# Substitutions in an antibody Fv modelled against UPF0102 protein DCC59_15095

The target was DCC59_15095, a UPF0102 protein from Chloroflexota; the sequence used may be one domain of it. The site combined a helical face with a neighbouring turn between two strands. All structures and effects described here were predicted, and none rests on a binding measurement.

Target: MMKHNQRIGAWGEETAAAWLAERGFEIAARNVRTPYGEIDIVAKANGVFYFVEVKTLTAPKTFLPEHQITARKREHMLNAAAHYAAEHEVDRWQVDAISVEGKPGGTPVILRFENIQ

Starting Fv: VH: EVQLVESGGGVVQPGRSLRLSCAASGFTFSDYNMHWVRQAPGKGLEWVAVITYDGSEKYYADSVKGRFTISRDNSKSTLYLQMNNLRAEDTAVYYCARTDHDDENSGPLANNWLDYWGQGTLVTVSS VL: QSVLTQPPSVSAAPGQKVTISCSGSSSMMRISSVSWYQQLPGTAPKLLIYDDDERYSGIPDRFSGSKSGTSATLGITGLQTGDEADYYCGTWDVIKVSVVFGGGTKLTVL

Binder residues are marked HC (heavy chain) or LC (light chain), and unmarked residues belong to the target. Numbering is sequential along each chain rather than by an antibody scheme. Each step was compared with the parent sequence, the best design up to that point.

At the start, CDR-H3 touched P35 and Y36 in the turn and H76 on the helix. CDR-L1 lay along E75, L78, N79 and A82, CDR-L2 faced R72, and CDR-L3 stretched from the turn to H83 and A86.

## The heavy chain at the turn

Step 1, HC L109W/A110L with LC V97I, was predicted to be damaging. HC L109 had packed against P35 and shared a backbone hydrogen bond with it, whereas the tryptophan lay against R33, Y36 and G37. HC L110 took over that bond and left H76 for Y36, while LC I97 exchanged P35 for H83. The added bulk seemed to shift CDR-H3 along the turn, although no single substitution could be blamed.

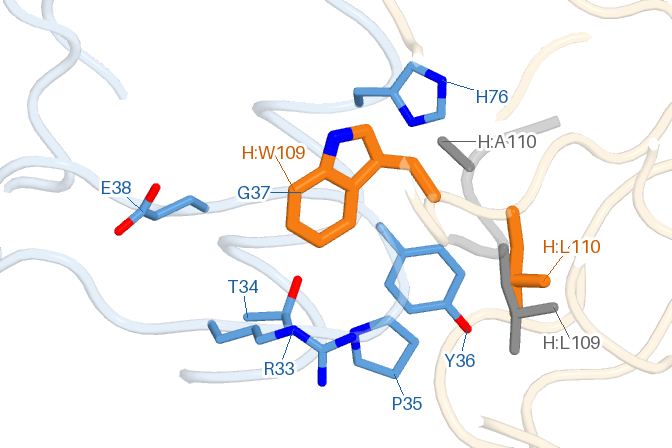
HC L109W/A110L near R33, P35, Y36 and H76, with old side chains in gray, new ones in orange and target residues in blue. The close-ups each come from a single predicted structure, whose polar contacts are dashed; the text goes by what most predictions agree on, which may be fewer bonds.

In step 2, HC Y59N left predicted binding essentially unchanged. The CDR-H2 tyrosine had only grazed P35, so little was apparently lost when asparagine made no lasting contact. The parent sequence was kept.

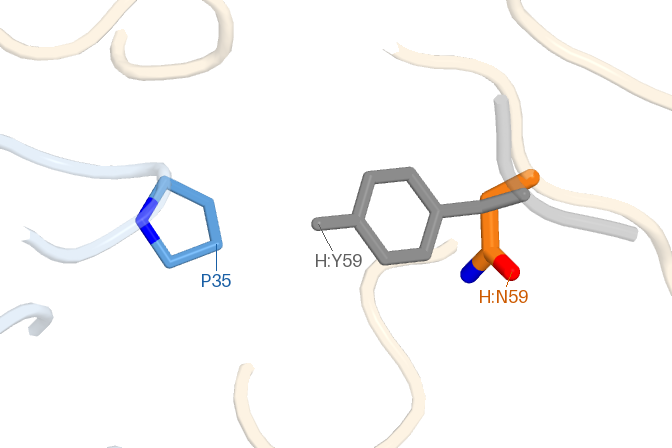
HC Y59N beside P35.

## The light chain along the helix

LC I31W, in step 3, gave a much poorer predicted binder. The CDR-L1 isoleucine had rested against L78, N79 and A82, but the tryptophan variant could not be placed reliably on the target. An indole ring may have been too large for this patch.

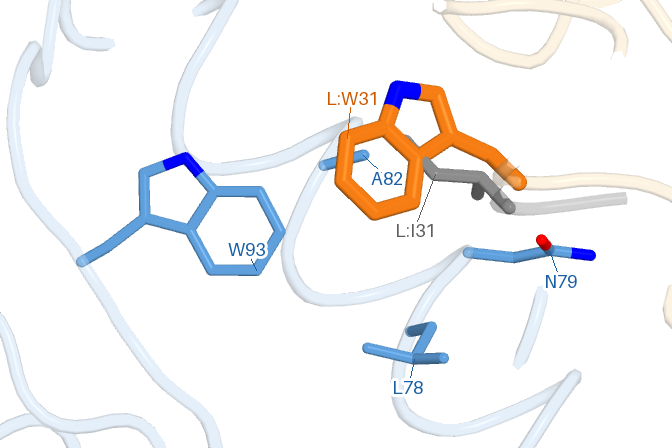
LC I31W with L78, N79, A82 and target W93.

Step 4, LC S32N, was expected to hurt. The serine had hydrogen-bonded to N79. Asparagine can also form such bonds, but the modelled complex was too uncertain to show why it fared worse in this background.

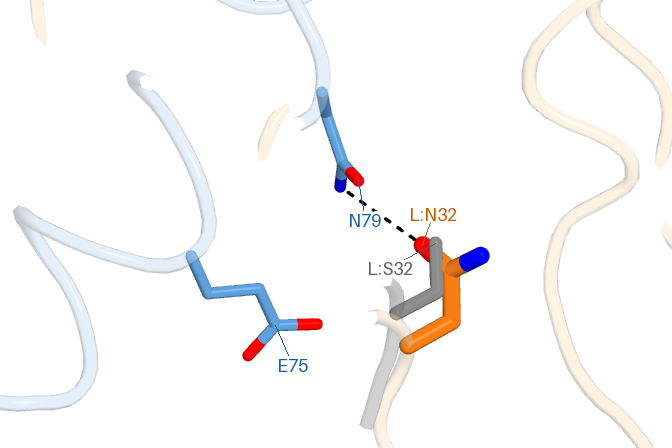
LC S32N near E75 and N79.

LC D93I was predicted to be harmful in step 5. Both side chains merely brushed Y36, yet hydrogen bonds were lost from LC S32 to N79 and from the LC V94 backbone to H83. The aspartate may have helped indirectly, by shaping CDR-L3.

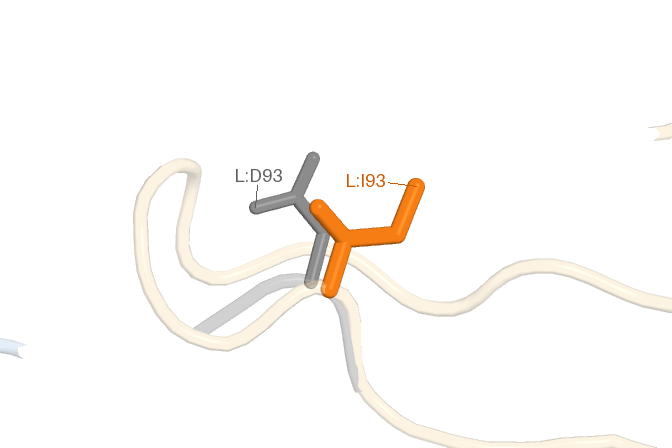
LC D93I, with no target residue close enough to be drawn.

With LC D51V in step 6, predicted binding was improved. The CDR-L2 aspartate had formed a salt bridge with R72 but also lay close to the negatively charged E75. Valine packed against R72, whose long side chain offers a partly nonpolar surface. HC N111 gained a hydrogen bond to R72 and LC I31 reached target W93, while LC V97 left P35. Relieving the repulsion probably outweighed losing the salt bridge, and this variant became the parent sequence.

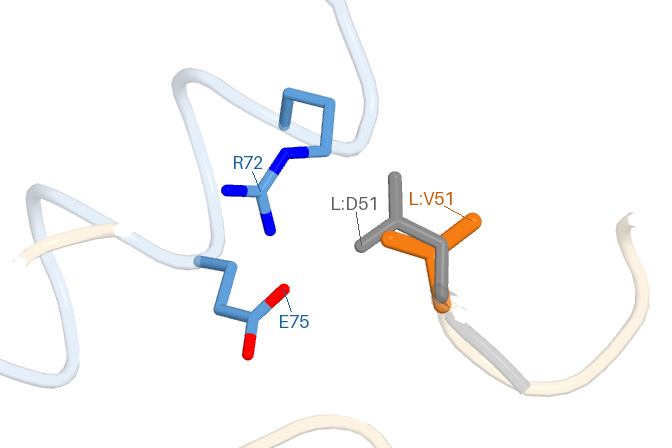
LC D51V beside R72 and E75.

Step 7, LC I31L, reduced predicted binding. Isoleucine had touched L78, N79, A82 and target W93, but leucine retained only A82, and the bond from LC S32 to N79 disappeared. Since these side chains are isomers, shape appeared to matter beyond hydrophobicity.

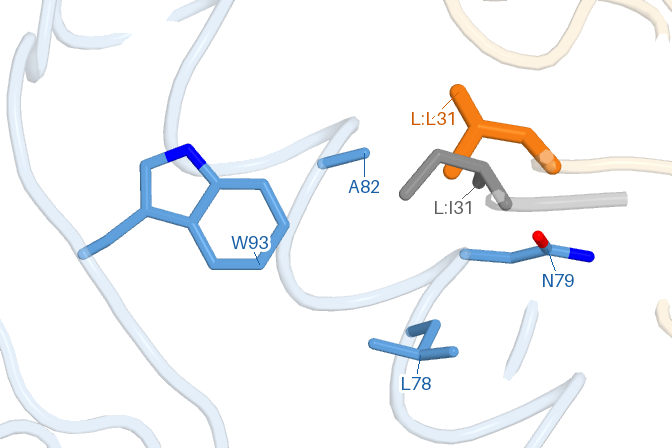
LC I31L against L78, N79, A82 and target W93.

## Contacts around R72 and Y36

HC N111L was predicted to be damaging in step 8. The CDR-H3 amide had hydrogen-bonded to R72, whereas leucine could only lean against it, and LC I31 lost its contact with target W93. A polar side chain seemed better suited here.

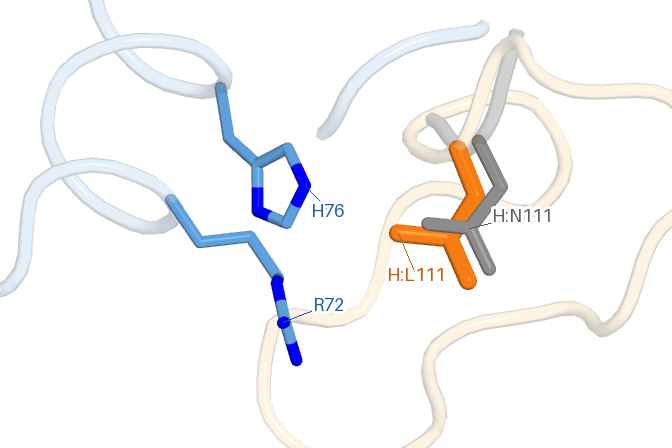
HC N111L near R72 and H76.

Step 9, LC V51Y/W92T/I95Y, produced a better predicted binder. LC Y51 packed against R72 as valine had, and the small LC T92 kept the tryptophan's contact with Y36. LC Y95 covered A82 as well as A86, plausibly because short alanine side chains leave room for a ring.

The heavy chain also resettled. HC E57 formed a salt bridge with R33, the HC N105 backbone bonded to R33, and HC Y59 packed against P35. Hydrogen bonds from HC S106 to H76 and HC G107 to Y36 were lost, as was the packing of HC L109 against P35. The gain could not be assigned to one substitution, and all three entered the parent sequence.

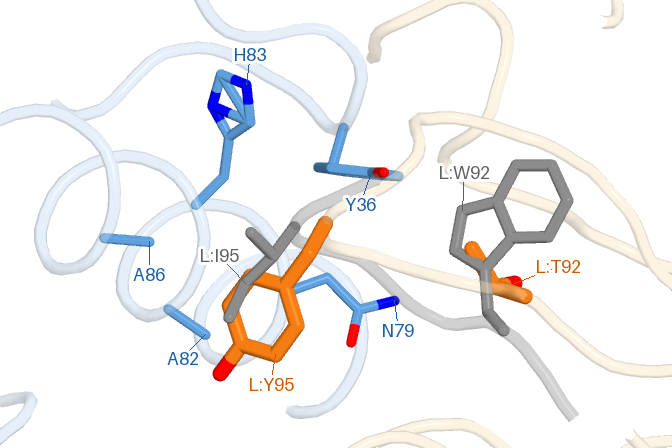
LC W92T/I95Y with Y36, N79, A82, H83 and A86.

LC T92L, in step 10, was predicted to be tolerated, without a clear gain. Leucine touched Y36 as threonine had, while LC I31 gained L78 and HC A110 lost Y36. The position apparently accepted either side chain, and threonine was retained.

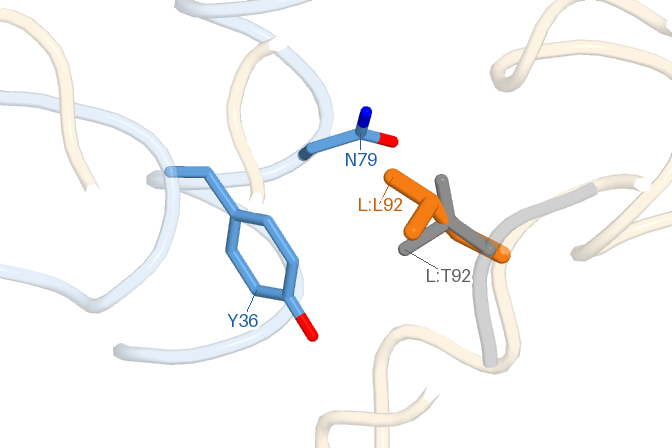
LC T92L near Y36 and N79.

In step 11, LC I31L/Y51D/T92W greatly reduced predicted binding. The replaced residues had lightly touched the helix, packed against R72 and packed against Y36, respectively; the variant had no dependable binding geometry. It combined a leucine that had been unfavourable alone with a restored acid near E75. Both may have contributed, but their effects were not separated from that of the tryptophan.

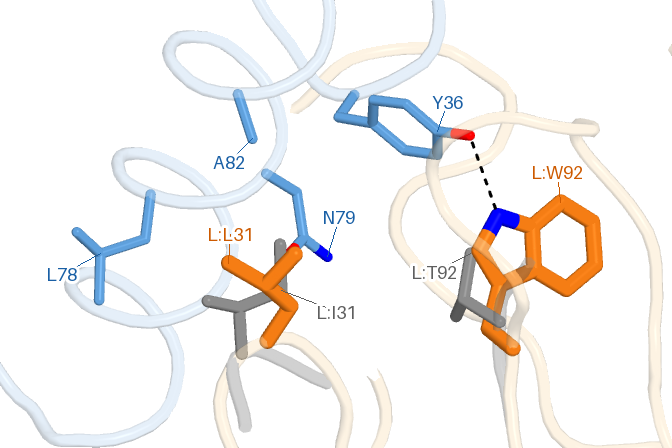
LC I31L/T92W with Y36, L78, N79 and A82.

Step 12, LC V94L, was expected to hurt. Valine had sat among Y36, N79 and H83, its backbone bonded to Y36. Leucine kept that bond but lost H83, and LC Y95 lost A82. New contacts from LC I31 to L78 and N79 did not compensate, suggesting that the compact valine better fitted the junction of turn and helix.

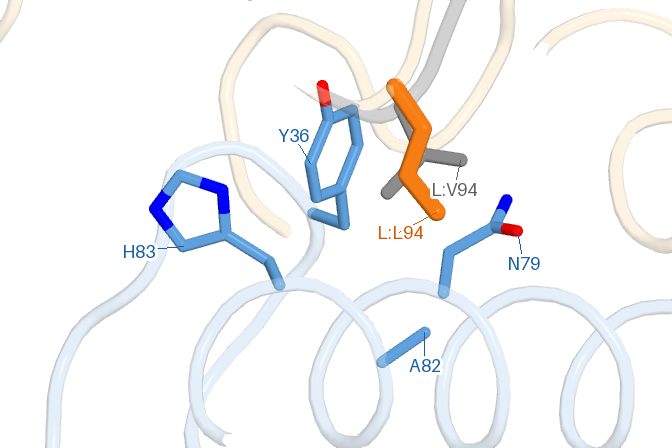
LC V94L among Y36, N79, A82 and H83.

## The turn and its flanking strands

HC P108Y was predicted to be strongly damaging in step 13. Proline had packed against P35, and tyrosine extended to Y36 and G37 as well, while HC D100 gained a salt bridge with R72. However, the HC N105 and HC S106 backbones lost their bonds to R33, and HC N105 lost its backbone pairing with E38. The rigid proline probably held CDR-H3 in the shape those bonds required.

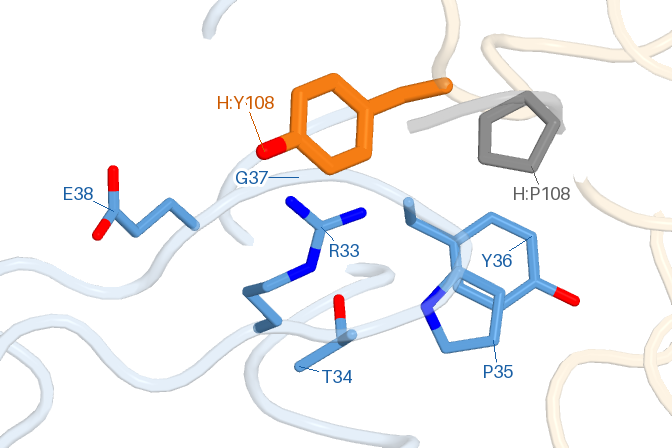
HC P108Y beside the target segment from R33 to E38.

In step 14, HC Y59I was predicted to be harmless but no improvement. Isoleucine packed against P35 just as tyrosine had. Together with the earlier asparagine result, this suggested a permissive position, and tyrosine stayed.

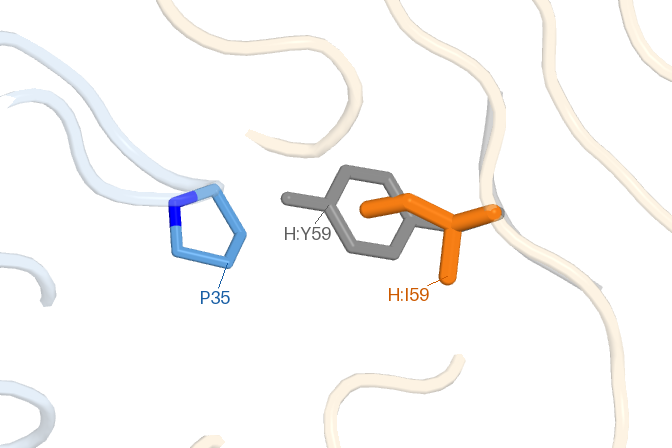
HC Y59I next to P35.

Step 15, HC E104D/L109F with LC E54K, gave a far poorer predicted binder. The HC E104 backbone had bonded to R33, but the aspartate made no persistent contact. HC F109 preserved the leucine's interactions and added packing against P35, while HC A110 lost Y36. LC K54 gave up the glutamate's salt bridge with R72. Weakened contact with both arginines was a plausible cause, although the substitutions were not tested individually.

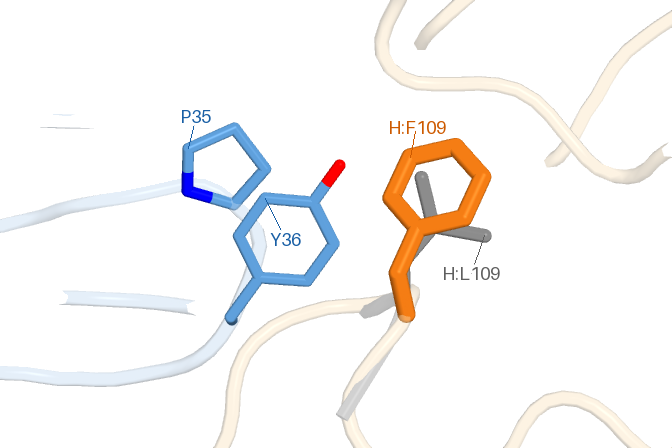
HC L109F with P35 and Y36.

## Positions facing the turn and helix

Predicted binding fell sharply in step 16, with HC L109F and LC I31T/Y51W. In the parent sequence, HC L109 had engaged P35 and Y36, LC I31 had skimmed the helix, and LC Y51 had packed against R72. The variant yielded no trustworthy arrangement, so contacts could not explain the loss.

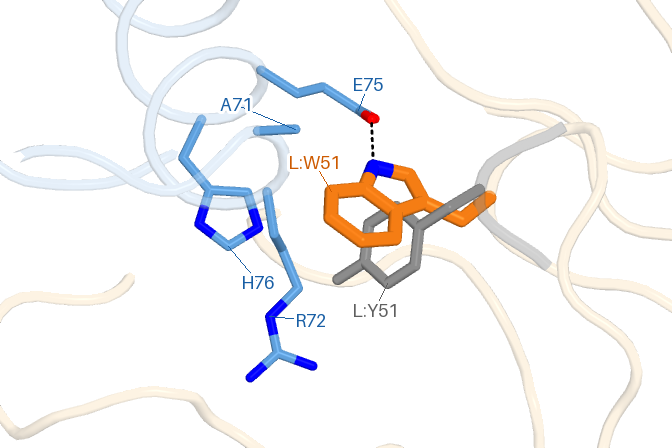
LC Y51W near A71, R72, E75 and H76.

LC S32N, revisited in step 17, was predicted to be advantageous and was carried forward. Asparagine hydrogen-bonded to N79 as serine had, and LC I31 gained packing against L78. The same substitution had been unfavourable in step 4, so the intervening changes at LC 51, 92 and 95 may have positioned CDR-L1 to accommodate the longer amide.

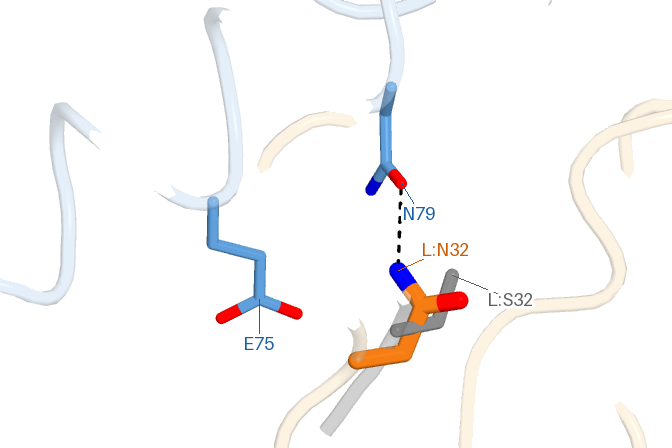
LC S32N beside E75 and N79.

## The resulting interface

The step 17 variant was the best overall, a far better predicted binder than the starting Fv, with a confidently modelled interface. It carried LC S32N/D51Y/W92T/I95Y and an unchanged heavy chain.

Final Fv: VH: EVQLVESGGGVVQPGRSLRLSCAASGFTFSDYNMHWVRQAPGKGLEWVAVITYDGSEKYYADSVKGRFTISRDNSKSTLYLQMNNLRAEDTAVYYCARTDHDDENSGPLANNWLDYWGQGTLVTVSS VL: QSVLTQPPSVSAAPGQKVTISCSGSSSMMRINSVSWYQQLPGTAPKLLIYYDDERYSGIPDRFSGSKSGTSATLGITGLQTGDEADYYCGTTDVYKVSVVFGGGTKLTVL

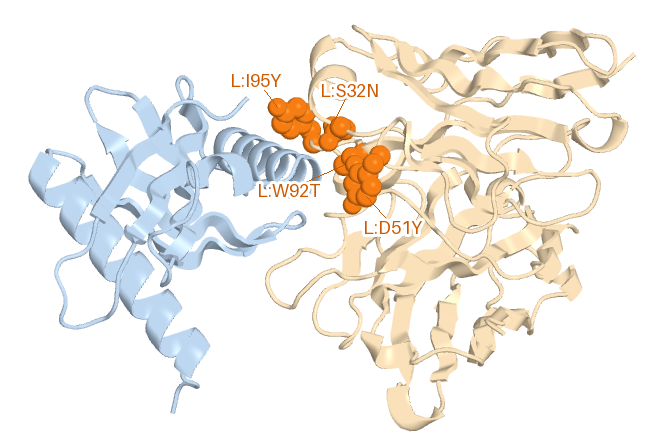
The whole final complex, with the target in pale blue, the binder in pale orange and side chains that differ from the start as orange spheres.

At the turn and strands, the predictions favoured preserving CDR-H3, with proline at HC 108 against P35, leucine at HC 109 against Y36, and backbone bonds from HC 104–106 to R33 and E38. The acidic HC E57 also paired with R33. A compact valine suited LC 94, between Y36 and N79, whereas HC 59 and LC 92 allowed some variety.

Along the helix, they favoured an uncharged side chain, valine or tyrosine, at LC 51 against R72, leaving the salt bridge to LC E54. Polar residues suited LC 33 at E75, HC 111 near R72 and H76, and LC 32 at N79, where the choice of asparagine over serine depended on the background. Isoleucine was preferred at LC 31 beside L78, and tyrosine at LC 95 over A82 and A86 was part of a favourable combination.

The predictions argued against an acid at LC 51 near E75, hydrophobic replacements for HC N111 or LC D93, and leucine or tryptophan at LC 31. They also disfavoured every variant with a larger side chain at HC 108–110, although HC 109 and 110 were changed only alongside other positions.